The target is methyltransferase type 11 from Methanosphaerula palustris.

Target sequence: MLNKKLMPPSTKRDFDKAYNSFSHWMWSDVRIPKELKELAKATNSKTSLELGCGLGVFSTYMAEQGIKATGVDFSSVAIEKAKQRAAEKKNKPTFLVGDVTDLKIITEPFDVTFDVGCFHCLNEEDEKKYASEMHRLLKPGGTLLIWALRNSPSGIKLNAEHISRVFSEGFQLVDSRFSGRKIIIVASDWYWLTRSK

Starting minibinder sequence: MVSDKEAKEFFEDLFEAQVENAKEKGLDNVTQEDGDEVIKEQMEEHFSGSDKIDLDQLKKVYEEIQDELEERADEIIEELLKEKKKAN

Backbone model:
Amino acid sequence: MLNKKLMPPSTKRDFDKAYNSFSHWMWSDVRIPKELKELAKATNSKTSLELGCGLGVFSTYMAEQGIKATGVDFSSVAIEKAKQRAAEKKNKPTFLVGDVTDLKIITEPFDVTFDVGCFHCLNEEDEKKYASEMHRLLKPGGTLLIWALRNSPSGIKLNAEHISRVFSEGFQLVDSRFSGRKIIIVASDWYWLTRSK
Amino acid sequence: MVSDKEAKEFFEDLFEAQVENAKEKGLDNVTQEDGDEVIKEQMEEHFSGSDKIDLDQLKKVYEEIQDELEERADEIIEELLKEKKKAN
Repeated sequence: MLNKKLMPPSTKRDFDKAYNSFSHWMWSDVRIPKELKELAKATNSKTSLELGCGLGVFSTYMAEQGIKATGVDFSSVAIEKAKQRAAEKKNKPTFLVGDVTDLKIITEPFDVTFDVGCFHCLNEEDEKKYASEMHRLLKPGGTLLIWALRNSPSGIKLNAEHISRVFSEGFQLVDSRFSGRKIIIVASDWYWLTRSK
Repeated sequence: MVSDKEAKEFFEDLFEAQVENAKEKGLDNVTQEDGDEVIKEQMEEHFSGSDKIDLDQLKKVYEEIQDELEERADEIIEELLKEKKKAN
């Protein structure tokens, strides 16, 4: 036990900083998921709305596929950066600062809506408001695609039963698939919801 | 100094450790915190003697190999889901 080398405090602090930066990068979503590629290829998908778009990587991808893409995020800093990153693109998404529980600034519905890691940050009250906004903002027969961790950052256990309950008014959960992100295997799922009426 | 070979070995070991952790915890139960602990452990194993970890090189090397590793991850997840279904 005495021969076991301990990391000095300053080296440990530098290691922890490197670990935190690397871990954050590993969880960042810079690759286009195959599920989003499938959504982009869906017949008659002409307009899309992304909830919690961050730096706009996925909305920019949708626009590159010829879709009229809109991304919303509550962070004005993220939206400013998203606009900067897309500034030289020929087909640019529309980026808006907005609260996904109250998007009254948007008056016209979309063919598809999608959410990668925004919904799972909401508490139960805000989940209900989100569902109401998605019903208003998605055309009948349209698809809402959600990726979410099972052990959500908000502390809610997310699964198909919970999703079905939250979206019970006006939606049908039509598919769910276990997901993995990069080479980290985590209990998470993709959910496909269709606006029924 | 971290070579490309050492970085590739790190990601290979990280992938194998993530798979083993998922098998141990159960695919339905493995959390983000579980995955973070595996990352931390593998970084300590591979880089604990370094004053400075070259994160840009790690990211560059991962981008070269990520398609292969992610495809392998999908196959392993599919196999684990198939085994769980048979056990139930």

Every structure and binding outcome here comes from prediction, and none is measured.

## Round 1

Binder Q66, in helix 3, rests against target R31. Would Q66->A strengthen the binder's grip?

Yes, predicted binding strengthens, and this design becomes the parent, the one later replacements build on. A66 still touches R31, which gains a salt bridge with binder E63. Removing the long glutamine may give that charged pair room to meet.

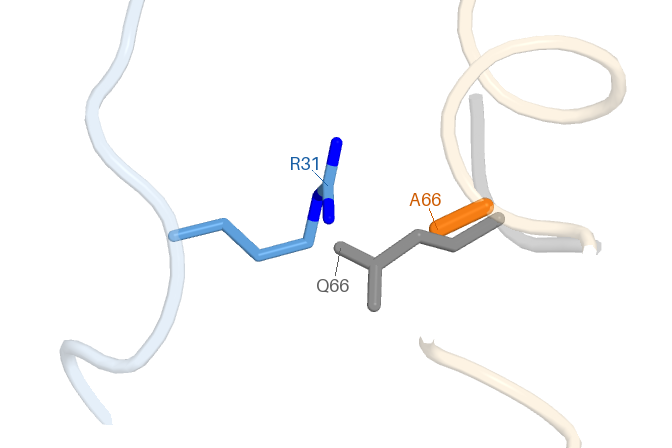
Q66->A beside target R31, with the old side chain gray, the new one orange and target residues blue. Each close-up shows one of several predicted models, with close polar atoms joined by dashes; the text follows the consensus of the predictions, so the two can differ.

## Round 2

Binder D36, in helix 2, hydrogen-bonds with target Y19, S23 and W27. Do you expect D36->N to improve, impair or maintain binding?

It likely maintains it, so the parent stays. The neutral amide keeps the bonds to Y19 and W27 but loses S23, suggesting that neither that bond nor the charge is essential.

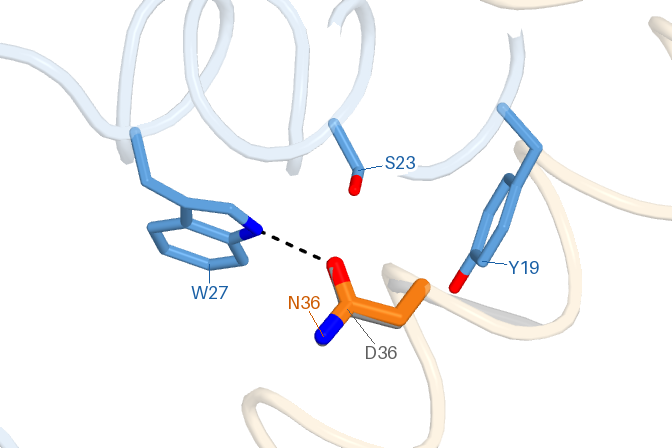
D36->N with target Y19, S23 and W27.

## Round 3

In helix 1, binder F11 touches target F22 and binder Q18 touches target I184, while binder loop residue L27 meets target F178. Is F11->Y/Q18->M/L27->I predicted to strengthen or weaken binding?

It is predicted to strengthen it, and all three carry forward. Each keeps its partner, and M18 and I27 also reach target I185, which binder V19 releases. Better nonpolar cover for this isoleucine may explain the gain, though no single replacement can take the credit.

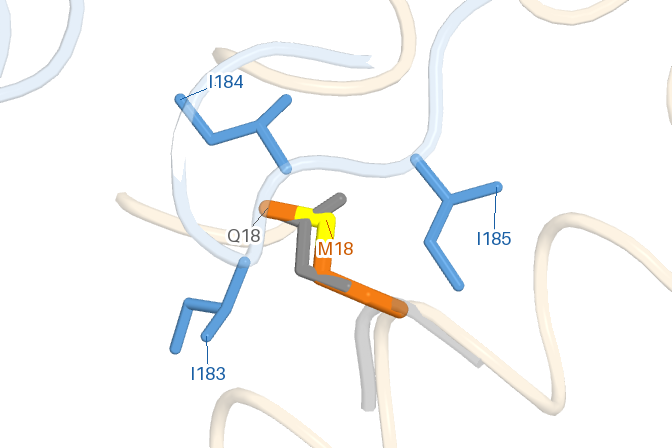
Q18->M with target I183, I184 and I185.

## Round 4

Binder D36 still bonds with target Y19, S23 and W27. Would D36->N tighten the grip of this new parent?

No, modelled binding stays roughly where it was, and the parent stands. N36 keeps all three bonds this time, so acid and amide appear interchangeable.

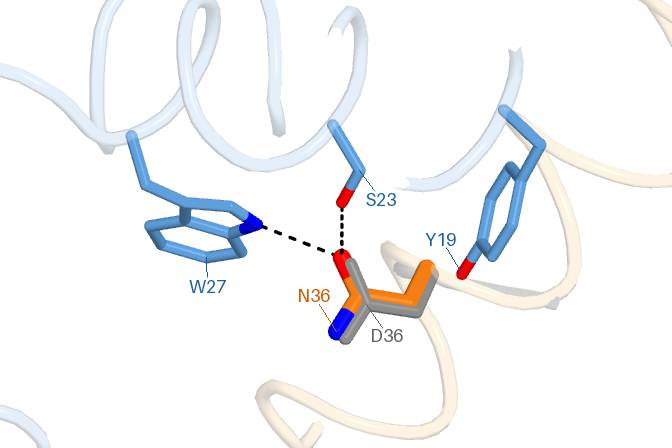
D36->N among target Y19, S23 and W27.

## Round 5

Binder F47, in helix 2, has no lasting contact with the target. Should F47->L improve, impair or maintain binding?

Binding is expected to hold level, and the parent keeps F47. Leucine also stays clear of the target, which probably explains the indifference.

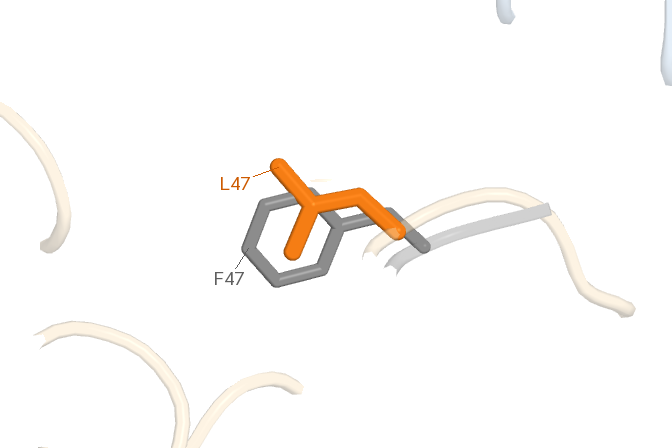
F47->L, with no target residue near enough to draw.

## Round 6

Binder F15, in helix 1, lies against target I183. In helix 2, binder G35 grazes target I184, and binder D36 bonds with target Y19, S23 and W27. Is F15->L/G35->A/D36->N predicted to bind more strongly or more weakly?

The prediction is stronger binding, making this the parent. L15 only brushes target I183 and I185, A35 meets W27, and N36 keeps its bonds. Binder K40 also gains target F15, and binder A73 gains I183. Alanine may fill a small gap while steadying its helix, but only D36->N has been tried alone, to little effect.

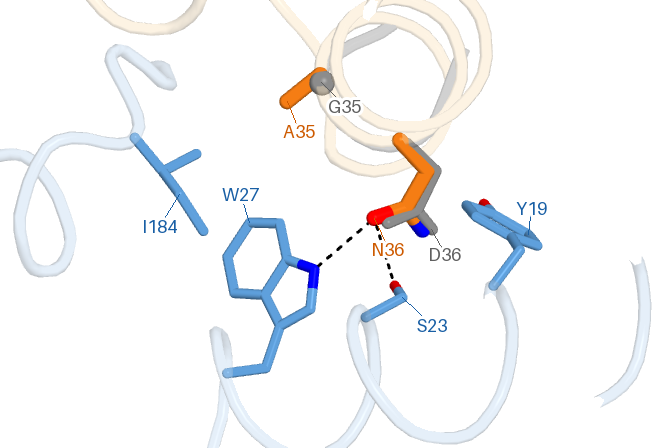
G35->A/D36->N with target Y19, S23, W27 and I184.

## Round 7

Binder E44, in helix 2, leans on target F15. Would E44->D strengthen the hold?

No, predicted binding hardly moves, and the parent remains. The shorter aspartate scarcely reaches the ring, suggesting that this contact contributes little.

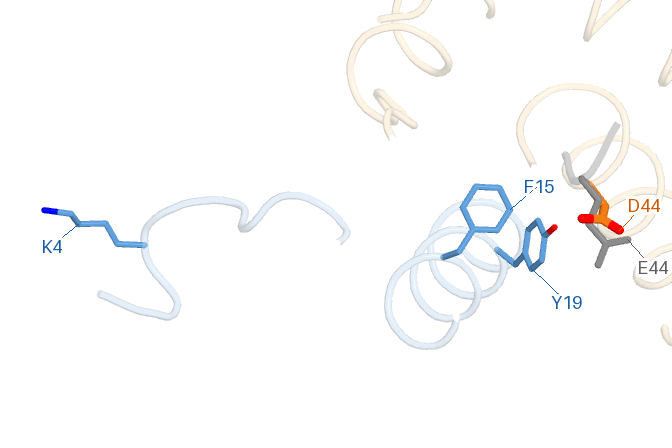
E44->D with target K4, F15 and Y19.

## Round 8

Binder L55, in helix 3, sits against target A18 and F22. By your estimate, does L55->V improve, impair or maintain binding?

It likely maintains it, and L55 stays. Valine keeps both partners and adds target S21, while binder N36 loses its bond to target S23. Either branched nonpolar side chain seems adequate.

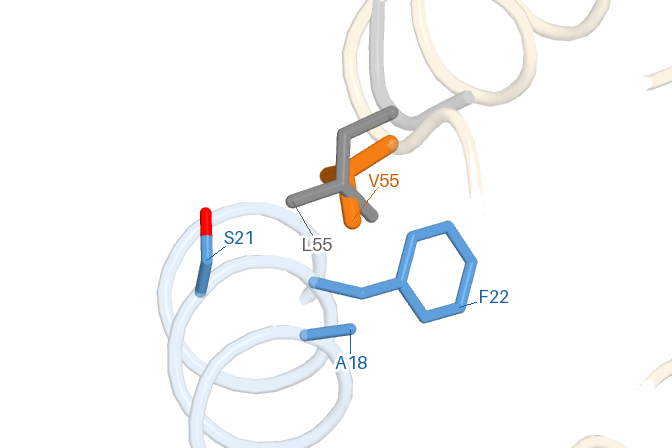
L55->V with target A18, S21 and F22.

## Round 9

Binder F10, in helix 1, touches target F22, and binder I39, in helix 2, touches target Y19 and F22. Binder loop residue G49 has no regular partner. Is F10->Q/I39->G/G49->S predicted to strengthen or weaken binding?

It is predicted to weaken it, so the parent stands. Q10 and S49 make no lasting contact, G39 only skims Y19, and binder A35 loses target W27. Stripping nonpolar cover from these rings probably costs more than a new salt bridge between binder K40 and target D16 repays.

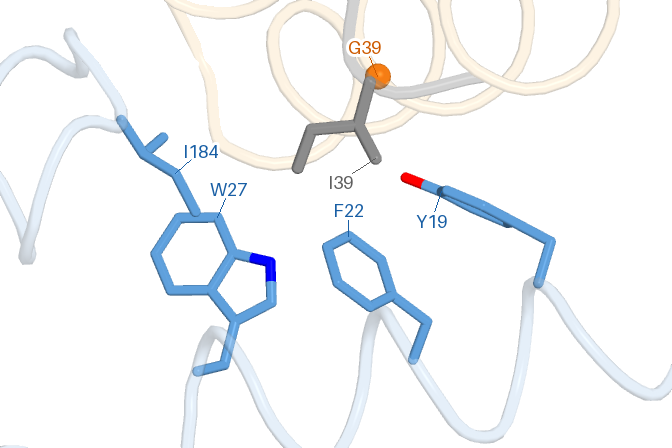
I39->G with target Y19, F22, W27 and I184.

## Round 10

In helix 3, binder E63 and A66 touch target R31, the former through a salt bridge, and binder L81 meets target F178. Would E63->D/A66->Q/L81->E firm up the grip?

No, the modelled grip is far weaker, and the parent is kept. Q66 touches R31, but the shorter D63 loses it. E81 trades F178 for a salt bridge with target R150. The backbone hydrogen bond between binder V30 and target A187 also disappears, so the damage may be spread over several sites.

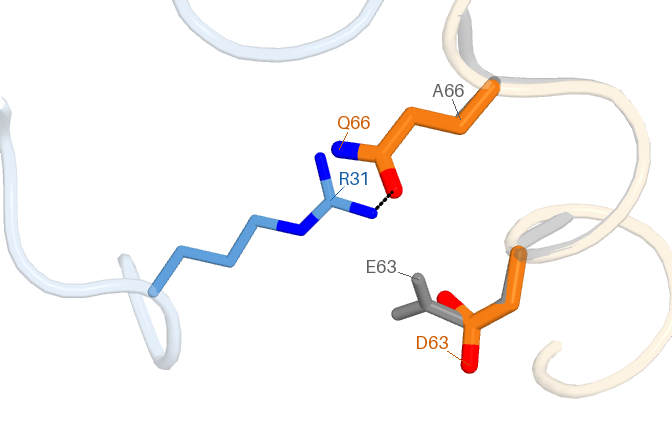
E63->D/A66->Q beside target R31, with the old binder laid onto the new pose.

## Round 11

Binder loop residue I27 contacts target F178 and I185. Would you expect the reversal I27->L to improve, impair or maintain binding?

Computed binding is about the same, and I27 stays. Leucine holds F178 but loses I185, so that contact alone is unlikely to explain round 3.

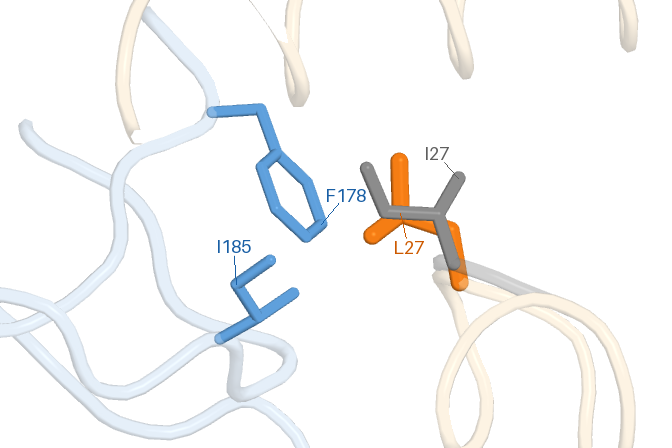
I27->L with target F178 and I185.

## Round 12

Binder I27 touches target F178 and I185, and binder E44 touches target F15. In helix 3, binder Y62 nestles among target W25, R31, K182 and I183. Is I27->Q/E44->Y/Y62->H predicted to tighten or loosen binding?

It is predicted to loosen it greatly, and none is kept. Y44 adds target M7, but Q27 loses both partners and H62 retains only W25 and I183. Binder V30 again loses its bond to target A187. A polar residue at 27 and a smaller ring at 62 may both undermine the hold on this largely nonpolar stretch.

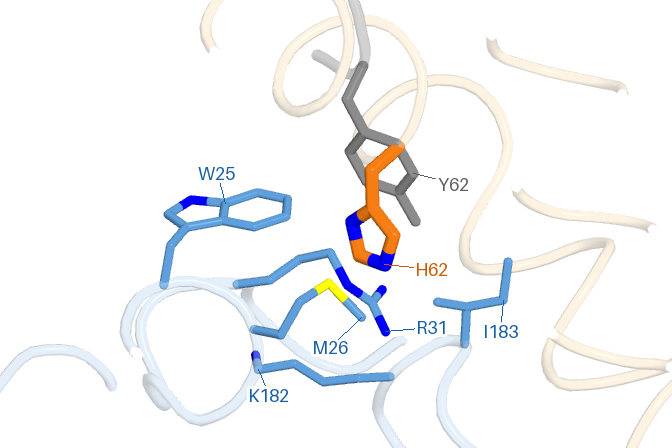
Y62->H with target W25, M26, R31, K182 and I183.

## Round 13

In helix 1, binder L15 grazes target I183 and I185, and binder A22 grazes I185. Binder A66 touches target R31. Would L15->E/A22->V/A66->V strengthen the grip?

No, predicted binding falls sharply, leaving the parent in place. E15 presses on I183, V22 on I185 and V66 on R31, yet binder I27 loses I185 and binder V30 loses target V186 and A187. Charge beside isoleucines, added bulk, or both may unseat this target loop.

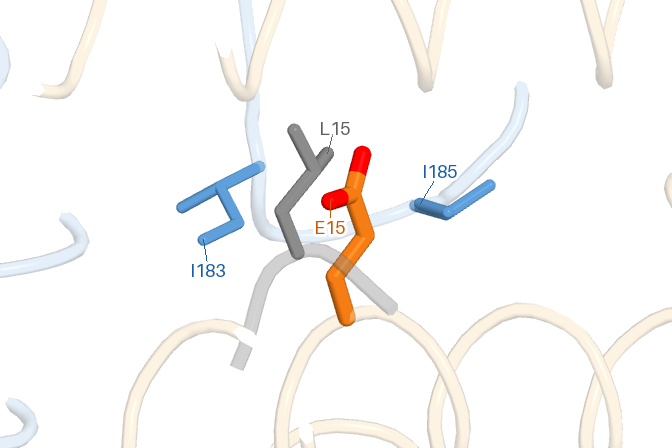
L15->E with target I183 and I185.

## Round 14

Binder S3, in the opening loop, makes no persistent target contact. Is S3->T likely to improve, impair or maintain binding?

It likely maintains it, and the parent is unchanged. Threonine finds no partner either, so its extra methyl presumably adds nothing.

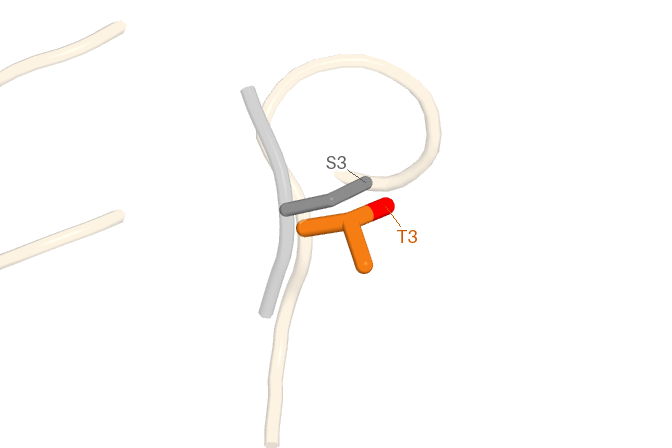
S3->T, with no target residue close enough to show.

## Round 15

Binder loop residue V30 touches target V186 and bonds to the backbone of target A187. Binder Q32, in helix 2, meets target W27 and L149. Binder E70, in helix 3, pairs with target R31 and touches target K182. Is V30->E/Q32->L/E70->Q predicted to strengthen or weaken binding?

Predicted binding is far weaker, and the parent stays. The binder shifts, and E30 bonds to target N151 instead of A187. L32 loses L149, Q70 lies against target R181 and K182, and R31 loses its salt bridges to binder positions 63 and 70. Disrupting backbone pairing and charge pairing together plausibly explains the drop.

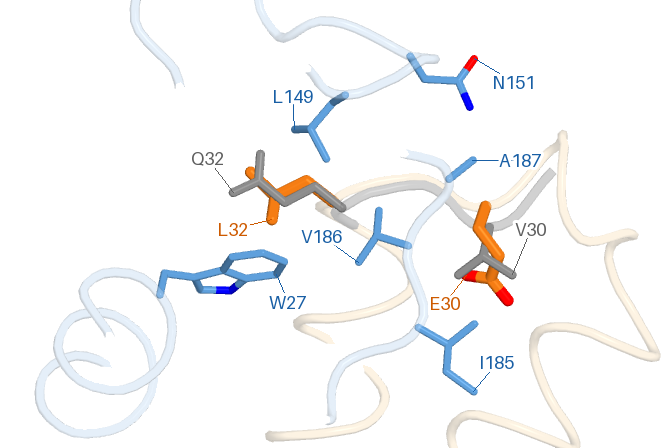
V30->E/Q32->L with target W27, L149, N151, I185, V186 and A187.

## What this target wants

The best design comes from round 6. It carries F11->Y/F15->L/Q18->M/L27->I/G35->A/D36->N/Q66->A and is predicted to bind far better than the start.

Final sequence: MVSDKEAKEFYEDLLEAMVENAKEKGIDNVTQEDANEVIKEQMEEHFSGSDKIDLDQLKKVYEEIADELEERADEIIEELLKEKKKAN

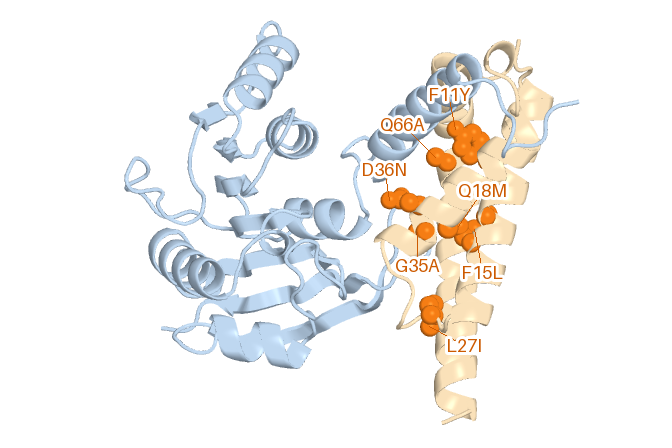
The final complex, with the target pale blue, the binder pale orange and side chains that differ from the start as orange spheres.

The predictions favor nonpolar side chains at binder 18, 27, 30 and 81, facing the target stretch from F178 to V186. They also favor an intact backbone bond from binder V30 to target A187, which is missing in every large loss. Against target Y19, F22 and W27, they favor hydrophobic bulk at binder 10 and 39, alanine at 35 and a hydrogen-bonding side chain at 36. Around target R31, they favor tyrosine at binder 62, alanine at 66 and glutamates at 63 and 70.

Most of these preferences are inferred from grouped replacements. With that caution, the predictions argue against uncovering the target's aromatic rings, removing the acidic partners of its R31, or placing charge at binder 15, 30 or 81, even when a new contact results.